Side-chain replacements in a nanobody against a RelE/StbE toxin

The target was a bacterial addiction module toxin of the RelE/StbE family.

Target sequence: MSFALVTTQHFERRARKFLRKHPDLRQALRDTLDGLCRDPFQPKLKLHPLSGNLGGVQAVSVTYSYRVTLLVRVTEQEIVLLDIGTHDEVYR

Starting nanobody, numbered sequentially along the chain: QLQLVESGGGLVQAGGSMRLSCAASRNFDFSSMGWHRQAPGKQRELVAKITSSGTIYADSVKGRFTISRDNTKNTVYLQMNSLKVEDTAVYYCAALDYDDIKFYWGQGTQVTVSS

The predicted pose of the binder on its target:
């Protein structure tokens, strides 16, 4: 089951800042986004809900230290990309 | 700024074939290019995408559609075989440019499959 990515201006700005600060992680981010298109539920992405979350927001790992937050819309086969950053930046 | 131009759409009989092209206005990392489509009354869906590790296909097109690229022409292709009426949609080329972290979309090309 494949999914289309949907971005927001917030995510694009945050991802640009992330890659400017961490250019060595460009391939890791690409692999994460491509993996989401292929199958967001695959174990290596570590898809999980945010603690205390009422809105259905979930996170996947880019690396051990960095996460992308998103909404999975299964019926629409879409993934809405919300934020990127460290655990502390995206879980608060 | 990256511009994407689709071509090759039109009317085709069910069971037929069609090839779409997407030309990019400059060199960039083609491992982030793909095709989406939107049928009337439906949300846009991923059809096919080139990735750094291979290709991704929607289940509904696997075995019938093939995405490929020609880096010498900055062009990505979608070969569509065994077309069905449900493949009728506007097909959009899309790319993520990791140099400026922006998604780029073409204006779309209509594909109509008649029975």
């Amino acid at each position: 089951m494949s999914f289309a990515l949907v971005t927001t201006q917030h995510f694009e700005r945050r991802a640009r800042k992330f890659l400017r600060k961490h250019p060595d992680l460009r391939q890791a981010l690409r692999d994460t986004l491509d993996g989401l298109c292929r199958d967001p539920f695959q174990p290596k992405l570590k898809l999980h809900p945010l603690s205390g979350n009422l809105g259905g927001v979930q996170a996947v790992s880019v690396t051990y230290s960095y996460r992308v937050t998103l909404l999975v819309r299964v019926t629409e086969q879409e993934i809405v990309l919300l934020d990127i950053g460290t655990h502390d930046e995206v879980y608060r | 700024q990256l511009q994407l131009v689709e071509s090759g759409g039109g009317l085709v009989q069910a069971g037929g074939s069609m090839r779409l092209s997407c030309a990019a206005s400059r060199n960039f990392d083609f491992s982030s290019m793909g095709w989406h489509r939107q049928a009337p009354g439906k949300q846009r869906e991923l059809v096919a995408k080139i990735t750094s590790s291979g290709t991704i296909y929607a289940d509904s097109v696997k075995g019938r559609f093939t995405i490929s690229r020609d880096n010498t022409k900055n062009t990505v292709y979608l070969q569509m075989n065994s077309l069905k009426v449900e493949d009728t949609a506007v097909y959009y080329c899309a790319a993520l440019d990791y140099d400026d972290i922006k998604f780029y979309w073409g204006q779309g090309t209509q594909v109509t499959v008649s029975s």

Binding was never measured, and all the structures and outcomes here are computed predictions.

The first mutant carried S32F in CDR1, where the binder's Ser32 had no consistent contact with the target. Predicted binding was reduced. The mutant could not be placed reliably on the toxin, so there were no contacts to explain this, though a phenyl ring may need more room than the site offered.

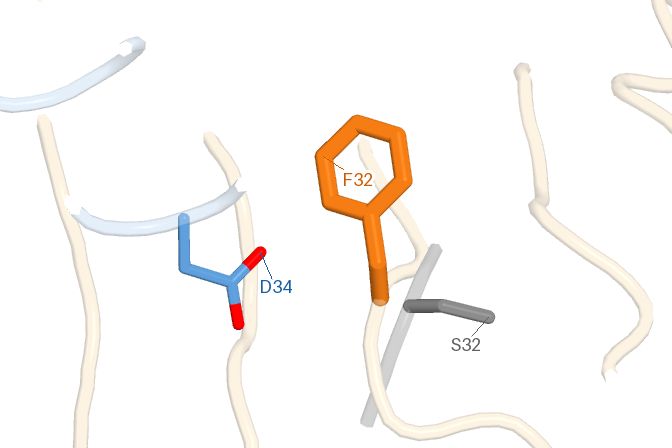
S32F overlaid on the earlier pose near target Asp34, with the old side chain gray, the new one orange and the target blue. Each close-up shows one of several predicted models, with close polar atoms joined by dashes; the description keeps to bonds found in a majority of the models.

Next came I56H in CDR2, replacing an isoleucine that rested against target Arg38. This mutant was expected to be a much weaker binder. Its pose was uncertain, but in this background the polar imidazole may have been a poor substitute for hydrocarbon beside the arginine's aliphatic stem.

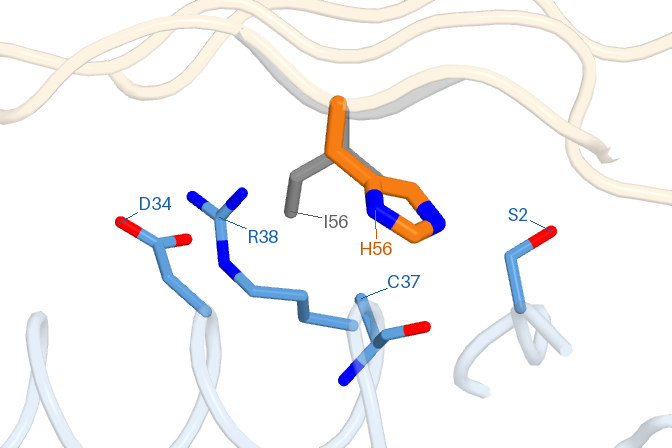
I56H overlaid on the earlier pose, with target Ser2, Asp34, Cys37 and Arg38.

T55I and I56T together exchanged two CDR2 neighbors. Thr55 had made a backbone hydrogen bond to target Arg38, which Ile56 also touched. The swap was predicted to destabilize the complex severely. No dependable pose emerged, although with composition unchanged, the placement of the polar and nonpolar side chains presumably mattered.

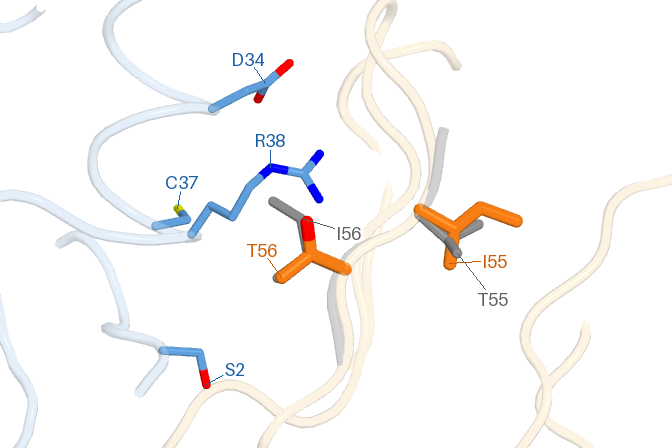
T55I and I56T overlaid on the earlier pose, with target Ser2, Asp34, Cys37 and Arg38.

D29S was paired with S52D. The binder's Asp29 had formed a salt bridge with target Arg30, while Ser52 only grazed target Gln27, Asp31 and Asp34. Predicted binding was reduced, and the pose was unresolved. Either removing a favorable charge pair or bringing an acid near the target's aspartates could have been responsible.

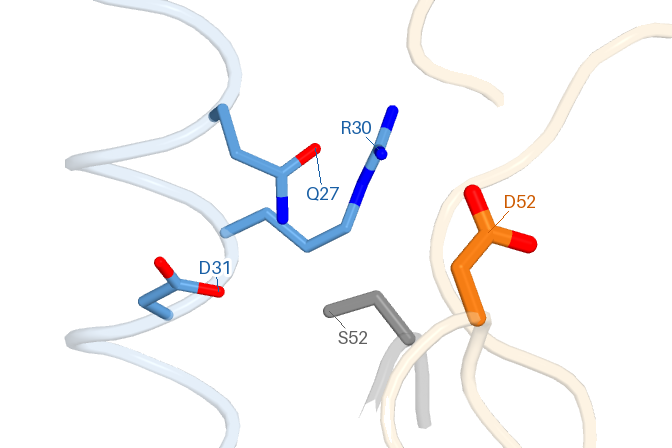
S52D overlaid on the earlier pose, with target Gln27, Arg30 and Asp31.

S53R and D100E altered lightly engaged positions: Ser53 in CDR2 brushed target Arg38, and Asp100 in CDR3 brushed target Arg16. The result was expected to be a weaker binder. Repulsion between the new arginine and target Arg38 was one possibility, but without a trustworthy pose that remained a guess.

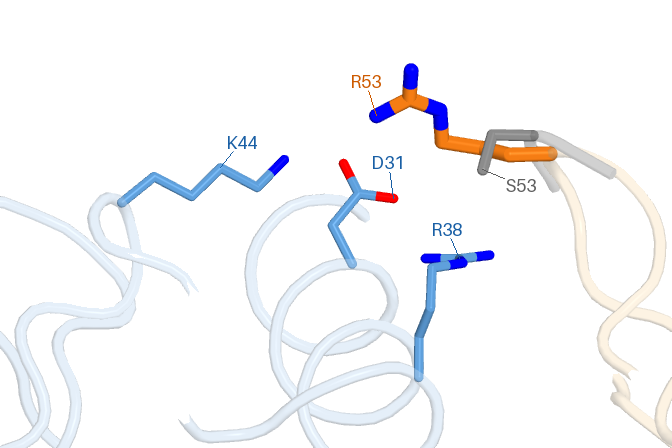
S53R with target Asp31, Arg38 and Lys44.

T51I replaced a CDR2 threonine that lay against target Asp34. Predicted binding was improved, and this mutant became the working design. Ile51 kept the contact, while the binder's Lys49 now reached target Cys37 and its Phe103 reached target Leu5. Binder Asp29 traded its salt bridge with target Arg30 for a backbone hydrogen bond. Isoleucine keeps threonine's branching and adds nonpolar surface, which may have seated the loop better against the target helix.

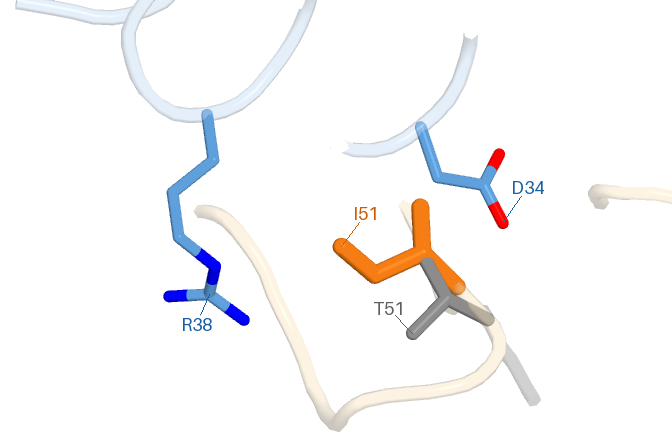
T51I with target Asp34 and Arg38.

S31V and F103T were then added. Ser31 had made a backbone hydrogen bond to target Arg30, and Phe103 had covered Leu5 and Thr7 on a target strand. The pair was predicted to stabilize the complex, and both joined T51I in the working design. Val31 nestled against target Arg30 and Leu33, whereas Thr103 made only light contact. On the binder, Asp29 regained its salt bridge, Phe30 gained a backbone hydrogen bond to target Arg30, and framework Arg44 paired with target Glu78, although Ile51 left target Asp34. Valine's nonpolar contacts offered a plausible explanation, but neither replacement was tested alone.

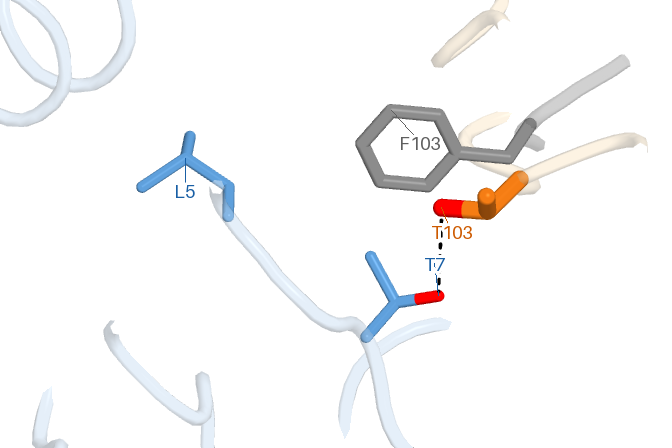
F103T with target Leu5 and Thr7.

V31P put proline in place of the valine touching target Arg30 and Leu33. Predicted binding was sharply reduced. Pro31 held no lasting contact, binder Phe30 lost its hydrogen bond to target Arg30, and binder Tyr98 lost contacts with target Arg26. Proline restricts the backbone and lacks an amide hydrogen, so it probably distorted CDR1.

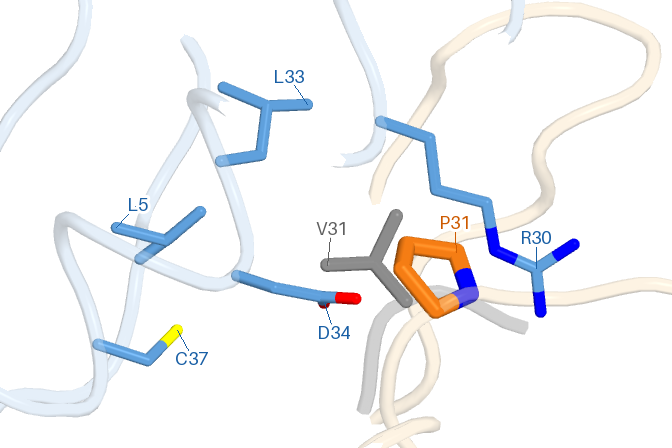
V31P with target Leu5, Arg30, Leu33, Asp34 and Cys37.

I51A came with I101L. In the working design, Ile51 sat against target Cys37 and Arg38, and Ile101 against target Phe11 and Ala15. A much weaker binder was predicted. Ala51 no longer engaged the target, Leu101 retained only the Ala15 contact, and the salt bridge to target Glu78 disappeared. Lost nonpolar contact at either site could have contributed, through shortening at one and altered branching at the other.

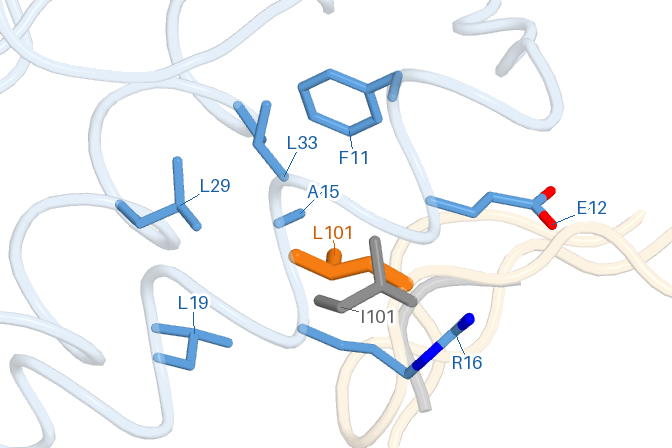
I101L with nearby target residues including Phe11, Ala15 and Leu19.

V31S and T103K changed the valine beside target Arg30 and Leu33 and the threonine that skimmed target Leu5, Thr7 and Glu12. Predicted binding was essentially unchanged, and neither was kept. Ser31 made a backbone hydrogen bond to target Arg30, Lys103 bonded to the backbone of target Leu5, and binder Ser32 bonded to target Asp34. These gains may have offset the loss of valine's contacts and of the salt bridges to target Arg30 and Glu78.

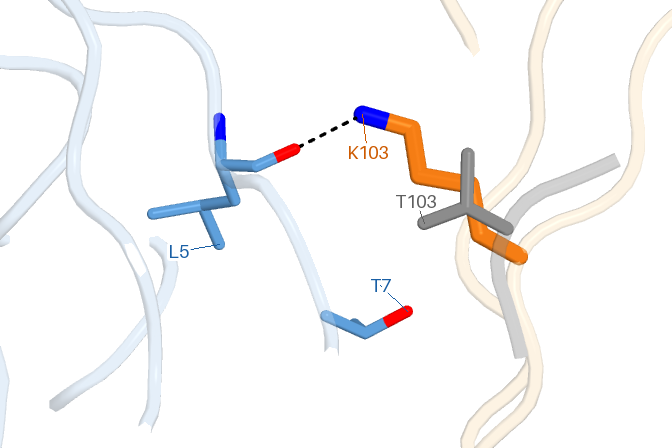
T103K with target Leu5 and Thr7.

V31Y introduced an aromatic ring where valine met target Arg30 and Leu33. It was predicted to destabilize the complex greatly. Tyr31 only glanced off Arg30, and the binder's Asp29 and Phe30 both lost their bonds to that arginine. New polar contacts from CDR3 apparently did not compensate. The ring was probably too large for CDR1 to stay close to the helix.

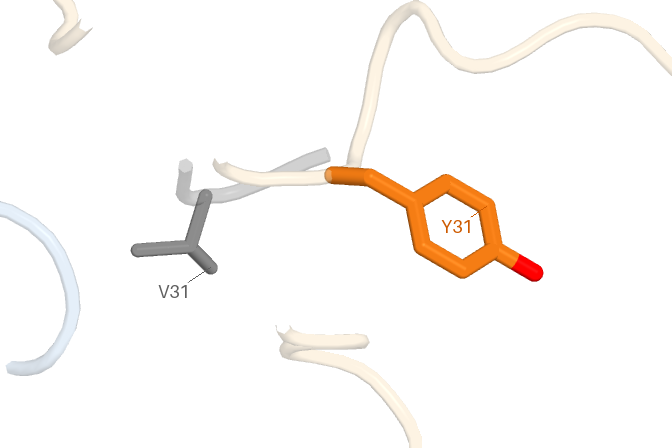
V31Y, with the earlier binder overlaid on the mutant's pose.

F30D replaced a CDR1 phenylalanine that had a backbone hydrogen bond to target Arg30. This mutant was expected to bind more weakly. Asp30 formed a salt bridge with that arginine, but binder Asp29 lost its own, and Val31 slipped off target Leu33. The added acid seemed merely to relocate a charge pair, at the expense of nonpolar contact.

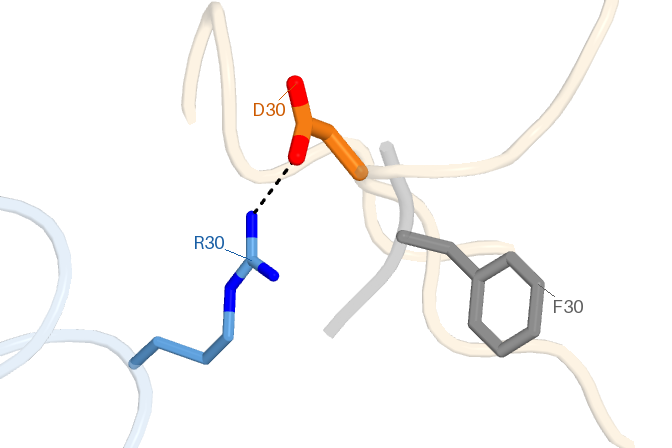
F30D with target Arg30, the earlier binder overlaid on the mutant's pose.

Y98E and K102S both fell in CDR3. Tyr98 had lain across target Arg26, Leu29, Arg30 and Leu33, hydrogen bonding to the backbone of both arginines, while Lys102 touched target Glu12. Predicted binding was greatly reduced, and no reliable pose was found. Despite the nearby arginines, glutamate was probably ill suited to a patch lined with leucines, though losing the lysine may also have mattered.

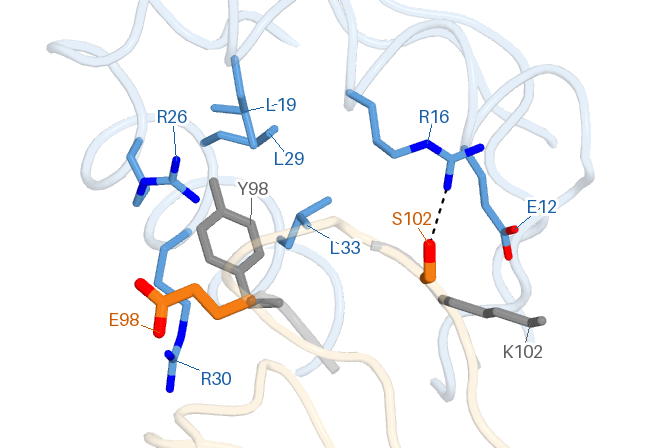
Y98E and K102S with target residues including Glu12, Arg26, Leu29, Arg30 and Leu33.

V31F and I51V enlarged the residue touching target Arg30 and Leu33 and trimmed the one touching target Cys37 and Arg38. The combination was expected to be a far weaker binder. Phe31 found no stable partner, Val51 contacted target Asp34 instead, and the salt bridges to target Arg30 and Glu78 were lost. The resemblance to V31Y suggested excess bulk at position 31, although the share due to I51V was unknown.

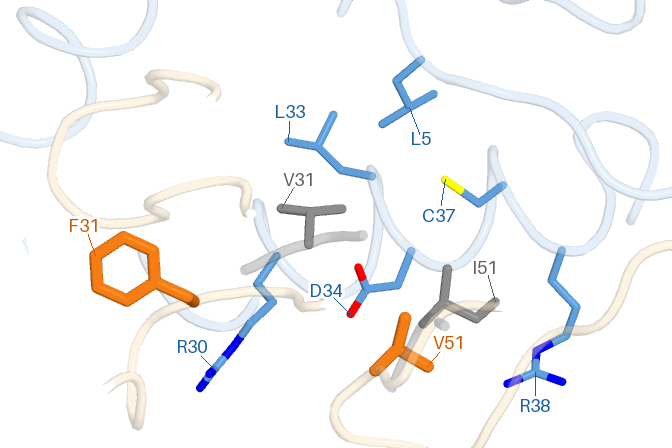
V31F and I51V with target residues including Arg30, Leu33, Asp34, Cys37 and Arg38.

L96T and Y98S put small hydroxyl side chains into CDR3, where Leu96 had contacted target Leu5 and Tyr98 had spanned the target helix from Arg26 to Leu33. The complex was predicted to be strongly destabilized. The pose was too uncertain to interpret, but the removal of so much nonpolar surface was a likely cause.

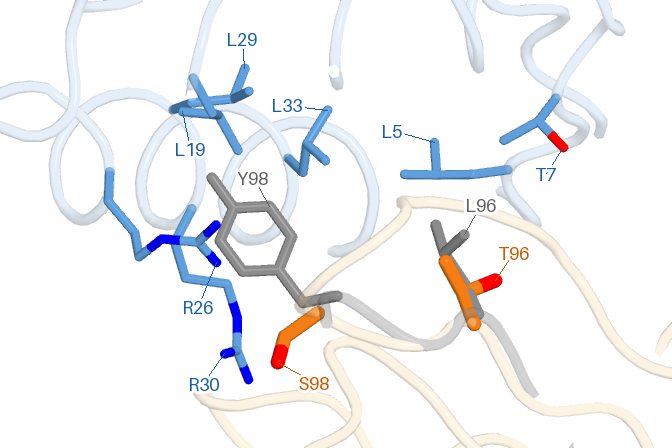
L96T and Y98S overlaid on the earlier pose, with target residues including Leu5, Arg26, Leu29 and Leu33.

I51F and S53Y brought aromatic rings into CDR2, where Ile51 leaned on target Cys37 and Arg38 and Ser53 just reached the same arginine. Predicted binding was reduced. The nanobody shifted, with Phe51 meeting target Ser2 and Phe3, and Tyr53 meeting target Asp34 and Arg38. Accommodating the rings may have caused the move, which cost Val31 its contact with target Leu33 and broke the salt bridge to target Glu78.

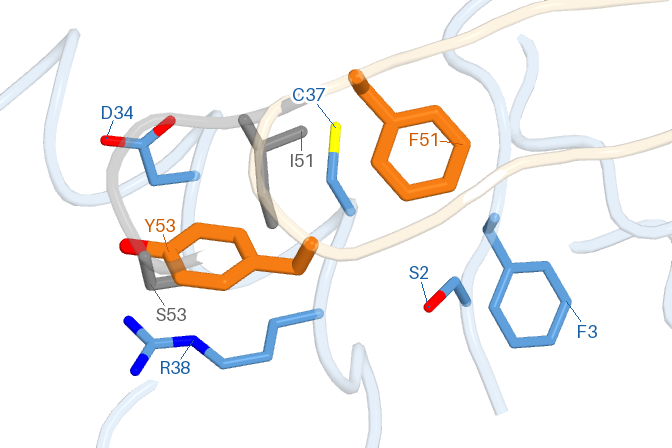
I51F and S53Y with target Ser2, Phe3, Asp34, Cys37 and Arg38.

I56H appeared again, now with Y98F. In the working design, Ile56 touched target Ser2, while Tyr98 covered target Arg26, Leu29, Arg30 and Leu33 and bonded to the helix backbone. Predicted binding was greatly improved, and both replacements entered the working design. Phe98 covered the same residues without the hydrogen bonds, and His56 stayed against Ser2. The binder's Lys49 gained hydrogen bonds to target Ser2 and the backbone of target Cys37, while its Ser52 lost one to target Asp34.

Burying a hydroxyl means stripping away its water, and tyrosine's bonds may not have repaid that cost. Histidine, which alone had sharply reduced predicted binding in the starting design, perhaps fitted now that position 56 faced Ser2 rather than Arg38 of the target. Y98F was never tested alone, so the gain could not be assigned to either replacement.

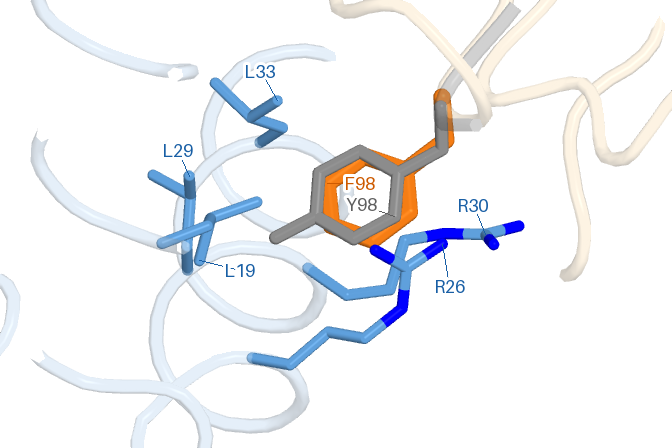
Y98F with target Leu19, Arg26, Leu29, Arg30 and Leu33.

F98I and D100Y replaced the ring lying over target Arg26, Leu29, Arg30 and Leu33 and an aspartate with a backbone hydrogen bond to target Arg16. This was expected to give a much weaker binder. Tyr100 preserved the bond, but Ile98 reached only Arg30. Isoleucine probably could not cover the patch as a flat ring did, though losing the acid near Arg16 may have added to the effect.

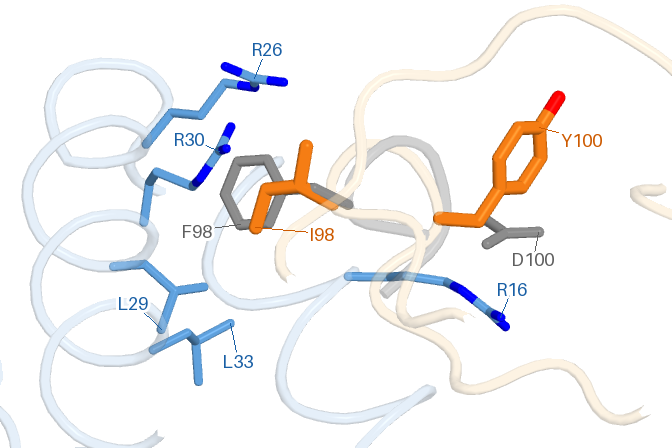
F98I and D100Y with target Arg16, Arg26, Leu29, Arg30 and Leu33.

V31L and I101F enlarged the valine against target Arg30 and Leu33 and the isoleucine against target Phe11, Ala15 and Leu19. Together they were predicted to destabilize the complex severely. Leu31 touched target Leu5, Leu33 and Asp34, and Phe101 extended its reach to target Glu12, Leu29 and Leu33, with a backbone hydrogen bond to Thr7. These broader contacts did not explain the result. Losses elsewhere, at target Ser2, Val6 and Glu76, hinted that the extra bulk unseated other parts of the binder.

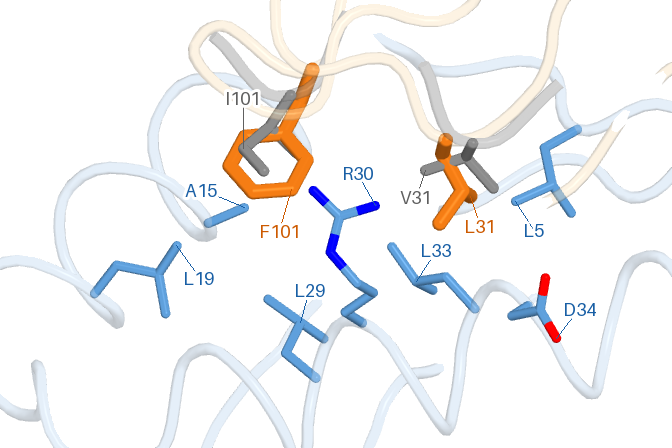
V31L and I101F with target residues including Leu5, Ala15, Leu19, Leu29 and Leu33.

The best design overall carried S31V, T51I, I56H, Y98F and F103T. Its interface was modelled with confidence, and it was expected to be a much stronger binder than the starting nanobody.

Final sequence: QLQLVESGGGLVQAGGSMRLSCAASRNFDFVSMGWHRQAPGKQRELVAKIISSGTHYADSVKGRFTISRDNTKNTVYLQMNSLKVEDTAVYYCAALDFDDIKTYWGQGTQVTVSS

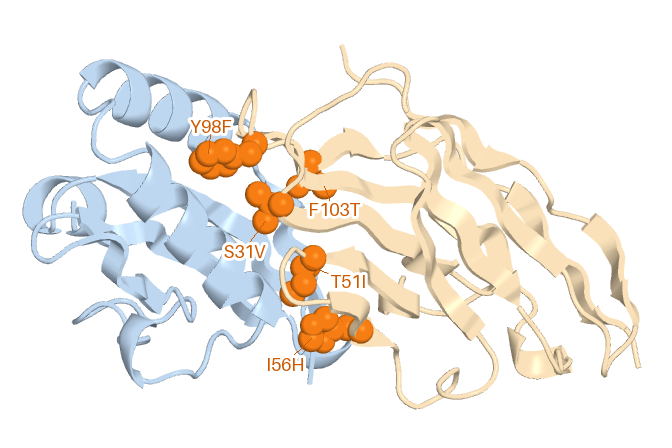
The final complex, with the target pale blue, the binder pale orange and the side chains that differ from the start as orange spheres.

Against this target, the predictions favored closely fitted nonpolar side chains on the binder: Phe98 across target Arg26, Leu29, Arg30 and Leu33, a compact Val31 beside it, Ile101 against target Phe11, Ala15 and Leu19, and Ile51 against target Cys37 and Arg38. Polar binder residues completed the interface, with Asp29 pairing with target Arg30, Arg44 with target Glu78, Lys49 bonding to target Ser2 and Cys37, and Thr103 bonding along the target strand at Leu5 and Thr7.

The predictions disfavored proline or bulky residues at binder position 31, phenylalanine at 32 and an extra acid at 30. Combinations that removed the ring at 98 or replaced isoleucine at 51 or 101 also fared poorly, and histidine at 56 depended on its background. Overall, they favored side chains that fitted their site while leaving the neighboring contacts in place.